The starting design is an antibody Fv that lies across a toxin from Leminorella. Its heavy chain covers the start of a helix and the face of a neighboring sheet, while its light chain meets the target's loops. The structures here are predictions, and every effect comes from comparing modelled interfaces, with nothing measured.

The target is: MYKLSHLAAIDFASIYEYTLTAFGAAQADDYTNALENILGSIVQSPFIGRAYPDIHQEIRRVDYRHHAIFYRIRKNDVFVLRILHQQMEPLIHFSAEE

The starting design is: VH: QVQLVQSGAEVKKPGASVKVSCKASGYTFLDSEIHWVRQAPGQRPEWMGWIFPDDGYTKYSQKFQDRVNLTRDTSASTVFMELINLRFEDTAIYYCIRGKMGKPWGQGTLVTVSS VL: EIVLTQSPLSLPVTLGQPASISCRSSQDVRYSNGTNGLNWFQQRPGQSPRRLIYKASNRSSGVPDRFSGSGSGTDFTLRISRVEAEDIGVYYCMQRLQYPYTFGQGTRLEIK

Modelled complex:
């Protein structure tokens, strides 16, 4: 299973809302279903993400289409920290400071 | 404005424990880790660990792993650092620090271990 | 763990003159993307440390431009182009490449 952080839940909702507004409900459903499937794949194989230690040693990254999924592996699950557009600077958007 | 306000100075005997609080304001408490660093008089700072307030996940320096416990109360926007089995060398100022350490640190909490 | 060695440990300087502080790391502190996990802090007397520089060369918000950082890998320098009276204090380098995060011994900047 996976859990979304406070910011990741906002990120996910924002992705749906943007896609809905720009491309309609079918595309919003398809894209966010695909994101959920990628999150499921991460749960099954948590080490498929590459280490991303320049933000934090505990963080891994998986890319899907226009978004990067940043997550941490916990004892019994996966904790999703952010889901950012690939053009966003992770250091600016991942932490409030730096 | 980001602010971290710590509890007051403590005097403890060897073998006791101490719990220092750090109340955060001016940002979303859940969204940044809080680090703890101590500084003994005249010494370099020493990193102890961090806690991520959203899920309570912690990472500790191996030196402190058996004696430090970091917790938080999300309803109070407060983190706590507990250090057990105090020794004389634990006499230091203890700081809480947000995220990448670019914002002002907590004001510091002096813990004095004295018999 | 990564050891940071600062030199000099004591740096007397005349007001208005430049100052340079060296930090040498026992290991390369570059992340895989080539950026350096090396910060500089200033600690004024009686105060908590304040971050001046992150990623070796980036000034933190509100830090005067007379402070600059340079270097990469294992050798780093903090430079103050013109020392002012408020610059008195102890300066530390810090690495955050790997746990435990570690600090240098400090360099005490004093006015002659």
């Amino acid at each position: 299973m996976y859990k979304l952080s406070h910011l990741a839940a906002i990120d996910f909702a924002s992705i749906y809302e943007y896609t809905l507004t720009a491309f309609g409900a079918a595309q919003a459903d398809d894209y966010t279903n695909a994101l959920e499937n990628i999150l499921g794949s991460i749960v099954q194989s948590p080490f498929i993400g590459r280490a991303y230690p320049d933000i934090h040693q505990e963080i891994r990254r998986v890319d899907y289409r226009h978004h990067a999924i940043f997550y941490r592996i916990r004892k019994n699950d996966v904790f999703v920290l952010r889901i950012l557009h690939q053009q966003m600077e992770p250091l600016i958007h991942f932490s409030a400071e730096e | 404005q980001v602010q971290l306000v710590q509890s007051g100075a403590e005097v403890k005997k060897p073998g006791a424990s101490v719990k220092v609080s750090c109340k955060a304001s001016g940002y979303t408490f859940l969204d940044s880790e809080i680090h703890w660093v101590r500084q003994a008089p005249g010494q370099r700072p020493e990193w102890m660990g961090w806690i991520f307030p959203d899920d309570g996940y912690t990472k500790y320096s191996q030196k402190f792993q058996d004696r430090v416990n970091l917790t938080r109360d999300t309803s109070a926007s407060t983190v706590f650092m507990e250090l057990i089995n105090l020794r004389f060398e634990d006499t230091a100022i203890y700081y809480c620090i947000r995220g990448k350490m670019g914002k002002p640190w907590g004001q510091g909490t002096l813990v004095t271990v004295s018999s | 763990e990564i050891v940071l060695t600062q030199s000099p440990l004591s740096l007397p300087v005349t007001l208005g003159q430049p100052a340079s502080i060296s930090c040498r790391s026992s290991q390369d502190v570059r992340y895989s993307n080539g950026t350096n996990g090396l910060n500089w802090f200033q600690q004024r007397p009686g105060q908590s440390p304040r971050r001046l520089i992150y990623k070796a060369s980036n000034r933190s918000s509100g830090v005067p431009d007379r402070f600059s950082g340079s270097g990469s890998g294992t050798d780093f320098t903090l430079r103050i182009s013109r020392v002012e009276a408020e610059d008195i204090g102890v300066y530390y380098c810090m690495q955050r490449l790997q746990y435990p995060y570690t600090f240098g011994q400090g360099t005490r900047l004093e006015i002659k």

Antibody residues carry H: or L: and are numbered sequentially along each chain, while target residues have no prefix. CDR-H1 rests on His6 and Leu7, and CDR-H2 reaches from Ser5 across Phe79, Leu81, Arg72 and Arg74 to His56 and Glu58. CDR-H3 meets Ile55 and the target's tail, and the light chain touches Pro53, Asp54, Gln57 and the tail's Glu97 and Glu98. Each step is compared with the baseline, the best design so far.

What does L:Tyr101Trp do to a CDR-L3 residue that only grazes His56? Computed binding stays about the same, and so does the baseline. The larger ring packs on His56, and H:Lys100 gains hydrogen bonds, but L:Arg51 loses its salt bridge to Glu97. The changes may simply cancel.

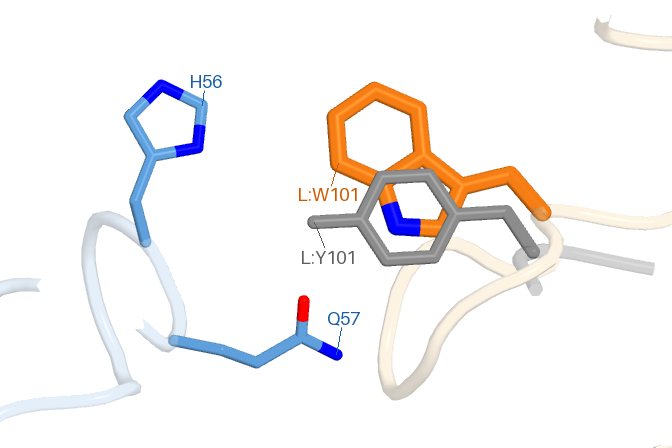
L:Tyr101Trp beside His56 and Gln57, with the old side chain gray, the new one orange and target residues blue. Here and below, any dashes link polar atoms that lie close in one sampled model; the description keeps to bonds found in a majority of the models.

How does H:Tyr57Glu/H:Lys103Phe/L:Tyr99Leu fare? H:Tyr57 packs on Arg72 and Arg74, H:Lys103 has no steady contact, and L:Tyr99 lies against Gln57. The variant is predicted to bind far worse, and the model cannot place it reliably. Glutamate might seem a natural partner for arginines, but it gives up the ring's broad surface. With three mutations together, that is only one possible cause.

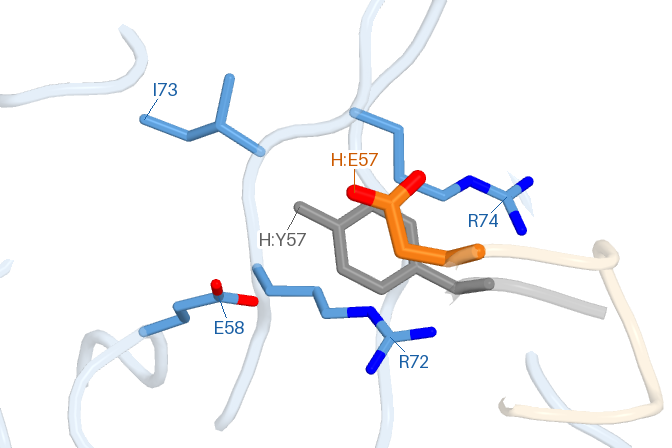
H:Tyr57Glu with Glu58, Arg72, Ile73 and Arg74.

What happens with the charge reversal H:Asp54Lys? The aspartate packs on Ser5 and Phe79 and hydrogen-bonds to the backbone of His6. Computed binding goes down sharply, leaving no trustworthy pose. The start of a helix exposes backbone NH groups that suit a carboxylate, and a lysine probably cannot satisfy them.

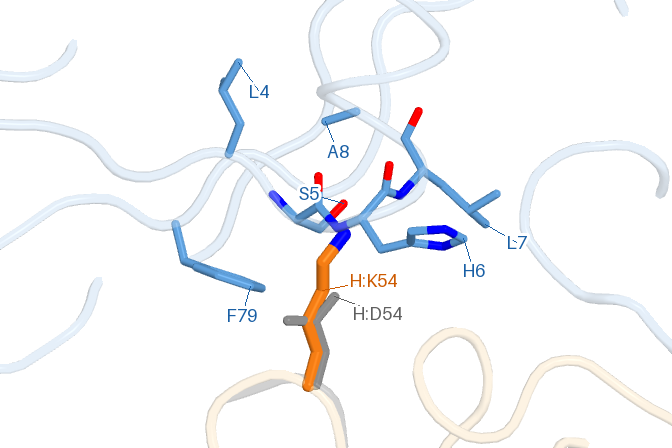
H:Asp54Lys laid onto the baseline's pose, with Leu4, Ser5, His6, Leu7, Ala8 and Phe79.

And H:Asp54Glu/L:Gln98Arg, which lengthens that same aspartate and replaces a glutamine at the fringe of Gln57? The modelled interface deteriorates. The glutamate keeps the old contacts and adds a hydrogen bond to His6, while the arginine stays peripheral. However, H:Asp31 loses its own bond to His6, and L:Arg51 its bridge to Glu97. The longer acid may disturb its neighbors, though its effect is not isolated.

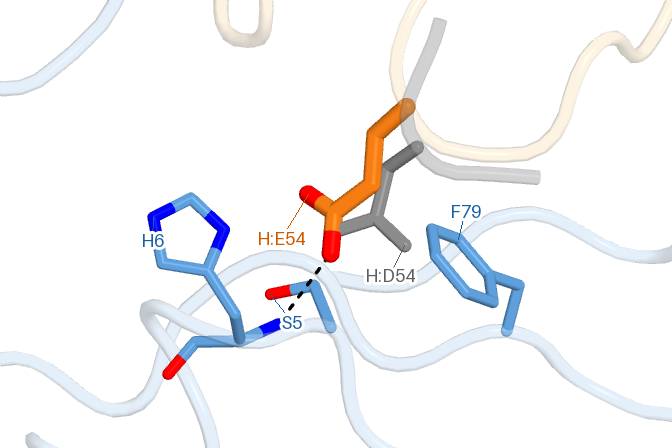
H:Asp54Glu with Ser5, His6 and Phe79.

What comes of H:Asp55Ser/L:Leu97Gly? H:Asp55 forms salt bridges with Arg72 and Arg74 and packs on Phe79, whereas L:Leu97 just brushes Gln57. By the model, this design is far less likely to bind, and its placement is uncertain. Serine cannot balance the arginines' charge, although the glycine could also loosen CDR-L3.

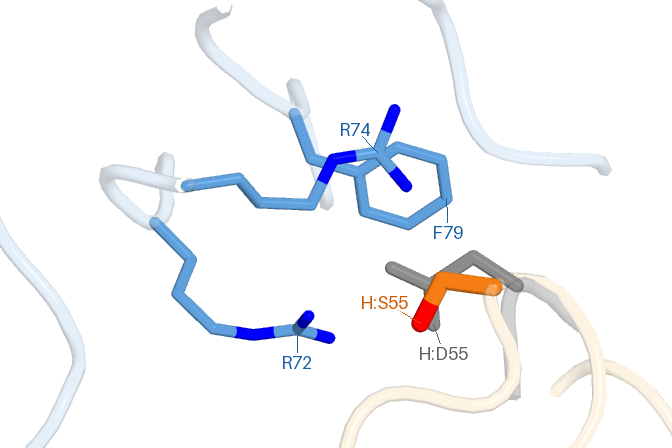
H:Asp55Ser laid onto the baseline's pose, with Arg72, Arg74 and Phe79.

How about H:Asp55Glu/H:Arg98Lys/H:Lys103Arg, which preserves every charge? Besides the aspartate that bridges the arginines, it changes H:Arg98, in faint contact with Ala96, and H:Lys103, which has no regular partner. Computed binding falls steeply, and no dependable pose emerges. The salt bridges may need aspartate's exact reach, or the CDR-H3 swaps may alter that loop's shape.

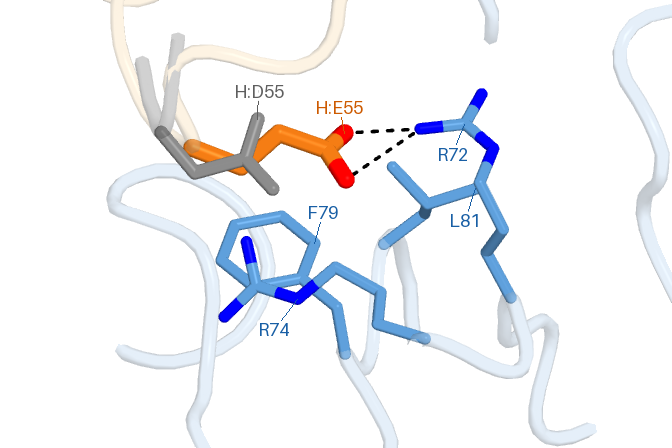
H:Asp55Glu with Arg72, Arg74, Phe79 and Leu81.

What does L:Tyr99Leu do alone, in place of the ring that packs on Gln57? It is predicted to bind better and becomes the baseline. The leucine hardly reaches Gln57, so the benefit seems indirect. H:Arg98 now packs on Glu97 and takes over the salt bridge from L:Arg51, and the backbone of H:Lys100 also bonds to Glu97, while H:Lys59 stops packing on Glu58. A smaller side chain may let the Fv settle differently. This result also shifts suspicion for the earlier triple mutant toward its heavy-chain mutations.

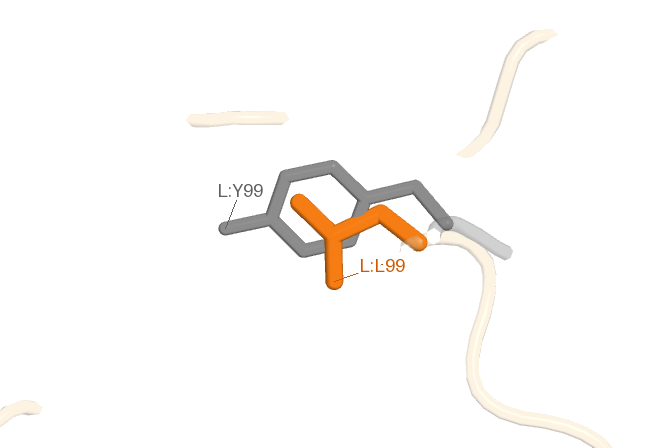
L:Tyr99Leu, with the old binder laid onto the new pose and no target residue close enough to draw.

What follows from H:Gly102Leu, at a CDR-H3 position with no lasting target contact? Computed binding goes down. The leucine finds no partner either. H:Met101 and L:Arg96 pick up packing on Glu98 and Ala96, but H:Arg98 and H:Lys100 lose their new links to Glu97. Glycine may allow a loop shape that leucine resists.

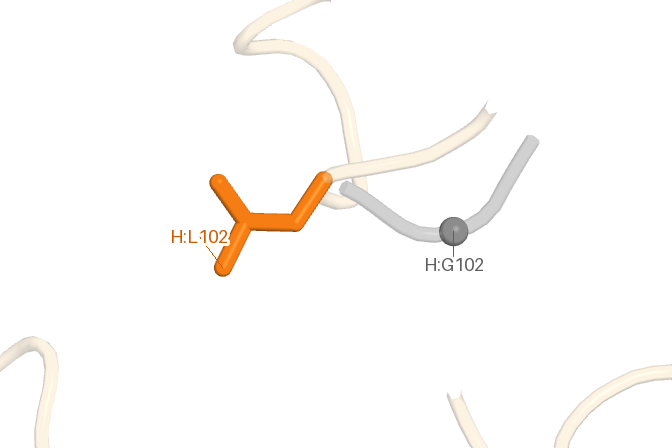
H:Gly102Leu, with the old binder laid onto the new pose and no target residue near enough to show.

Where does H:Ser32Arg/H:Tyr57Arg/L:Tyr31Gly lead? H:Ser32 skims Glu97, H:Tyr57 now packs on Glu58 and Arg72, and L:Tyr31 on Asp54 and Leu91. The variant is predicted to bind much worse, with no convincing pose. Two packing rings disappear at once, and a positive charge arrives near Arg72. Any of these could contribute.

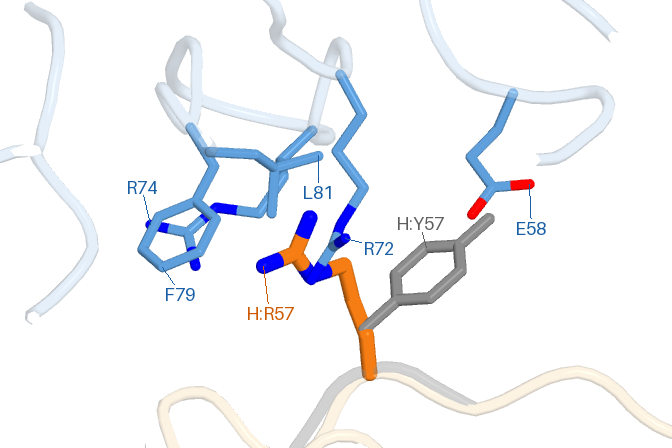
H:Tyr57Arg laid onto the baseline's pose, with Glu58, Arg72, Arg74, Phe79 and Leu81.

What about H:Tyr57Phe/H:Met101Arg, which takes the hydroxyl off that same ring and replaces a methionine lightly touching Glu97? The modelled interface deteriorates. Phenylalanine keeps the packing on Glu58 and Arg72, and the arginine lies against Glu98. New contacts appear, including a salt bridge from L:Arg51 to Glu98, but H:Arg98 and H:Lys100 again give up links to Glu97. The rearranged tail is a plausible cause, though the missing hydroxyl cannot be excluded.

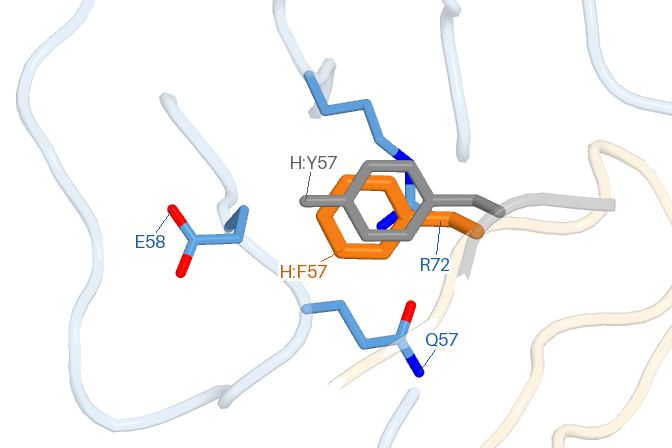
H:Tyr57Phe with Gln57, Glu58 and Arg72.

How does the model respond to H:Gly99Phe/H:Lys100Ser? The glycine is at the edge of Glu97, while the lysine packs on Glu97 and makes hydrogen bonds to it and to the backbone of Leu91. The design comes out less likely to bind. Phenylalanine adds little contact, serine packs only on Ala96, and H:Arg98 leaves Glu97. L:Arg51 bridges to Glu97 and Glu98, but that apparently cannot replace the grip of CDR-H3.

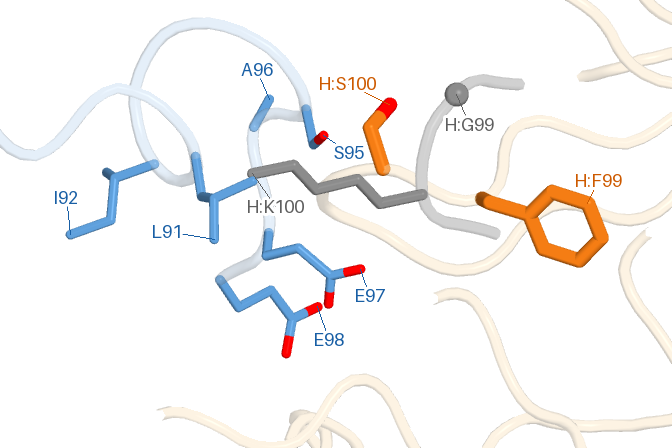
H:Gly99Phe/H:Lys100Ser with Leu91, Ile92, Ser95, Ala96, Glu97 and Glu98.

What does H:Asp54Asn do at the site against Ser5, Phe79 and the His6 backbone? Computed binding drops drastically, and the model no longer settles on a pose. Asparagine has nearly the same shape but no charge. Since only glutamate has kept a pose among the replacements here, the negative charge seems central, with aspartate's length probably the better fit.

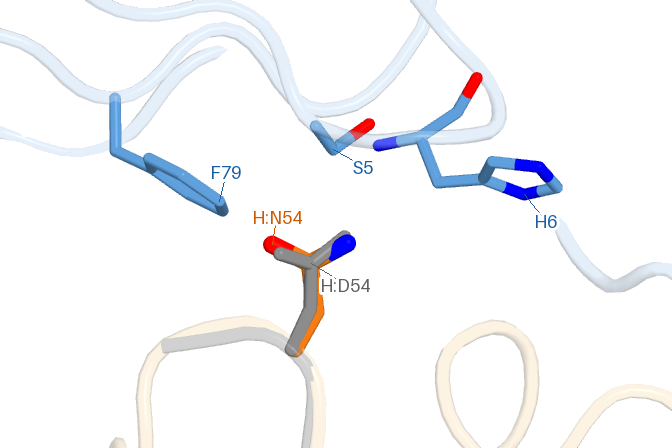
H:Asp54Asn laid onto the baseline's pose, with Ser5, His6 and Phe79.

What is the effect of H:Phe52Asp/H:Lys103Phe/L:Lys55Arg? H:Phe52 packs on Phe79 and Leu81, H:Lys103 lacks a steady contact, and L:Lys55 just reaches Ile92. The modelled interface improves, and all three mutations enter the baseline. H:Asp52 forms a salt bridge with Arg72, while the other two make only glancing contacts. H:Lys100 gains packing on His56, although H:Arg98 lets go of Glu97. Another acid facing the arginines is the likeliest explanation, but no variant tests it alone.

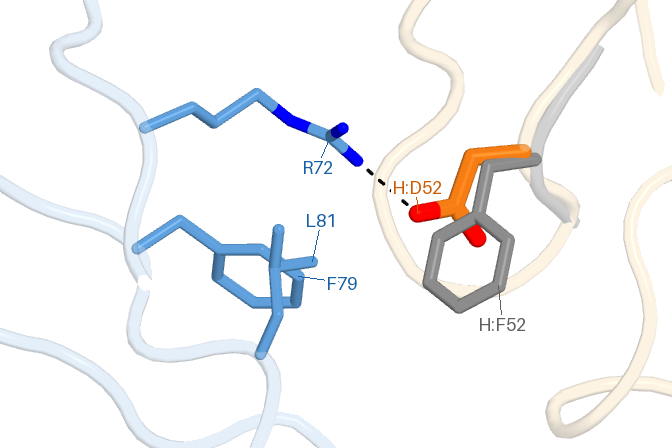
H:Phe52Asp with Arg72, Phe79 and Leu81.

What happens with H:Phe103Lys/L:Arg55Tyr, which restores the lysine and changes CDR-L2 again? The outgoing residues only brush Glu98 and Ile92, respectively. Computed binding goes up, and this becomes the baseline. L:Tyr55 hydrogen-bonds to the backbone of Leu91, H:Glu33 packs on His56, and H:Arg98 packs on Glu97 again. The restored lysine has no steady contact, so the tyrosine offers the more direct explanation, though the two are not separated.

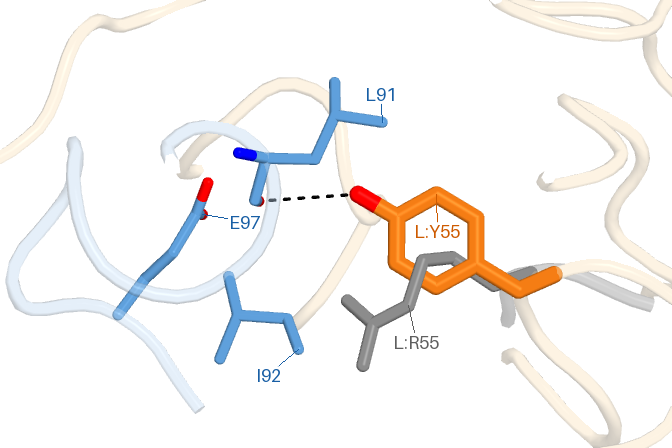
L:Arg55Tyr with Leu91, Ile92 and Glu97.

How does L:Tyr31Thr/L:Asn33Tyr, which moves a ring along CDR-L1, turn out? L:Tyr31 packs on Asp54 and Leu91, and L:Asn33 now hydrogen-bonds to Glu89. The variant is predicted to bind far worse. Yet the threonine keeps that packing and bonds to Glu89, and the new tyrosine bonds to Arg61 and packs on Glu89 and Pro90. Further contacts form elsewhere, while H:Glu33 loses its packing on His56. These contacts do not explain so large a drop.

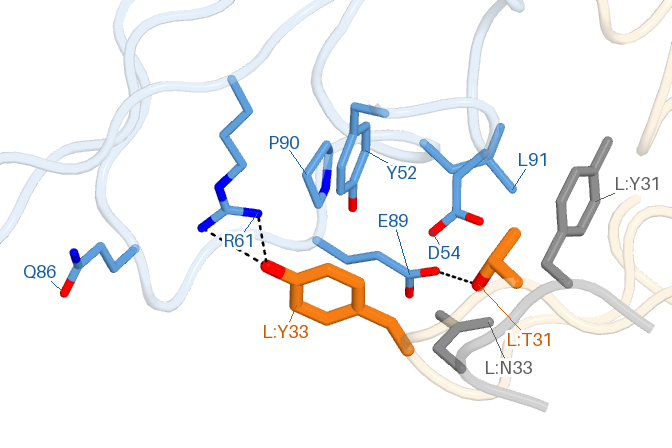
L:Tyr31Thr/L:Asn33Tyr with Tyr52, Asp54, Arg61, Gln86, Glu89, Pro90 and Leu91.

What does H:Lys59Arg change, given that the lysine now only skirts Gln57? Predicted binding is essentially unchanged, so the baseline keeps lysine. The arginine does hydrogen-bond to Gln57, but such a bond may be worth little more than the bonds to water it replaces.

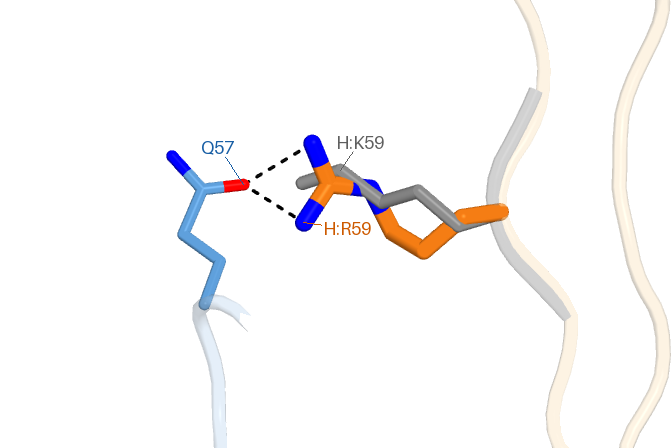
H:Lys59Arg with Gln57.

And what of H:Leu30Val/H:Asp54Leu/H:Gly99Trp? H:Leu30 packs on His6, H:Asp54 holds the His6 backbone between Ser5 and Phe79, and H:Gly99 lies just within reach of Glu97. The design is far less likely to bind, by the model, and has no reliable pose. Leucine offers neither charge nor hydrogen bonding, which fits the earlier results at H:54, though the shorter valine and bulky tryptophan may add to the loss.

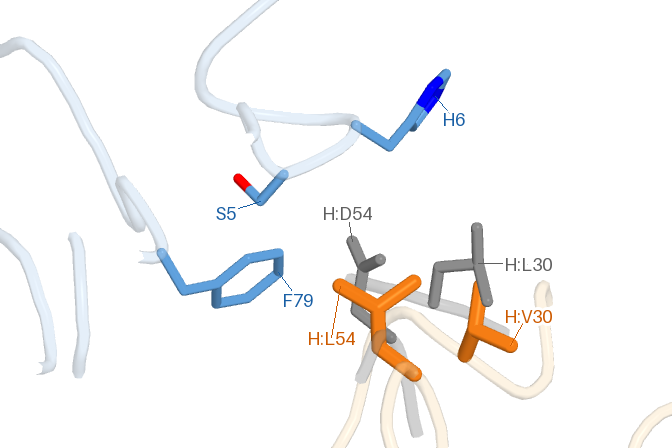
H:Leu30Val/H:Asp54Leu with Ser5, His6 and Phe79.

The best design overall carries H:Phe52Asp/L:Lys55Tyr/L:Tyr99Leu. It is predicted to bind far better than the start, and the model is confident of its interface.

Its sequence is: VH: QVQLVQSGAEVKKPGASVKVSCKASGYTFLDSEIHWVRQAPGQRPEWMGWIDPDDGYTKYSQKFQDRVNLTRDTSASTVFMELINLRFEDTAIYYCIRGKMGKPWGQGTLVTVSS VL: EIVLTQSPLSLPVTLGQPASISCRSSQDVRYSNGTNGLNWFQQRPGQSPRRLIYYASNRSSGVPDRFSGSGSGTDFTLRISRVEAEDIGVYYCMQRLQLPYTFGQGTRLEIK

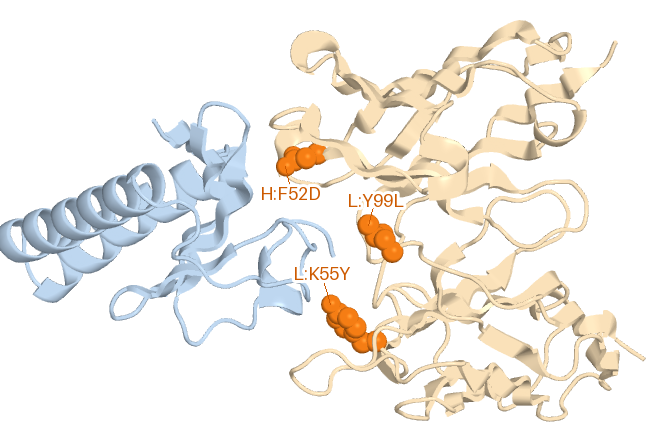
The whole final complex, with the target pale blue, the binder pale orange and the side chains that differ from the start as orange spheres.

Against this target, the predictions favor short acids in CDR-H2. The firmest evidence is for H:Asp54 at the start of the His6 helix, where even asparagine brings a large computed loss. H:Asp55 and H:Asp52 face the basic patch of Arg72 and Arg74, with the ring of H:Tyr57 alongside, though these were only changed together with other positions. H:Leu30 and H:Asp31 also hold His6, while H:Glu33, H:Trp50 and H:Lys100 surround His56.

Near the acidic tail, the model favors a CDR-H3 that keeps H:Arg98 and H:Lys100 against Glu97, with its glycines intact. In the light chain, it prefers tyrosine at L:31 for packing, asparagine at L:33 by Glu89, tyrosine at L:55 to reach the Leu91 backbone, and leucine over tyrosine at L:99. The predictions argue against neutralizing or lengthening the CDR-H2 aspartates, putting a charge at H:57, replacing the CDR-H3 glycines with bulky residues, or assuming that an extra contact means a better design.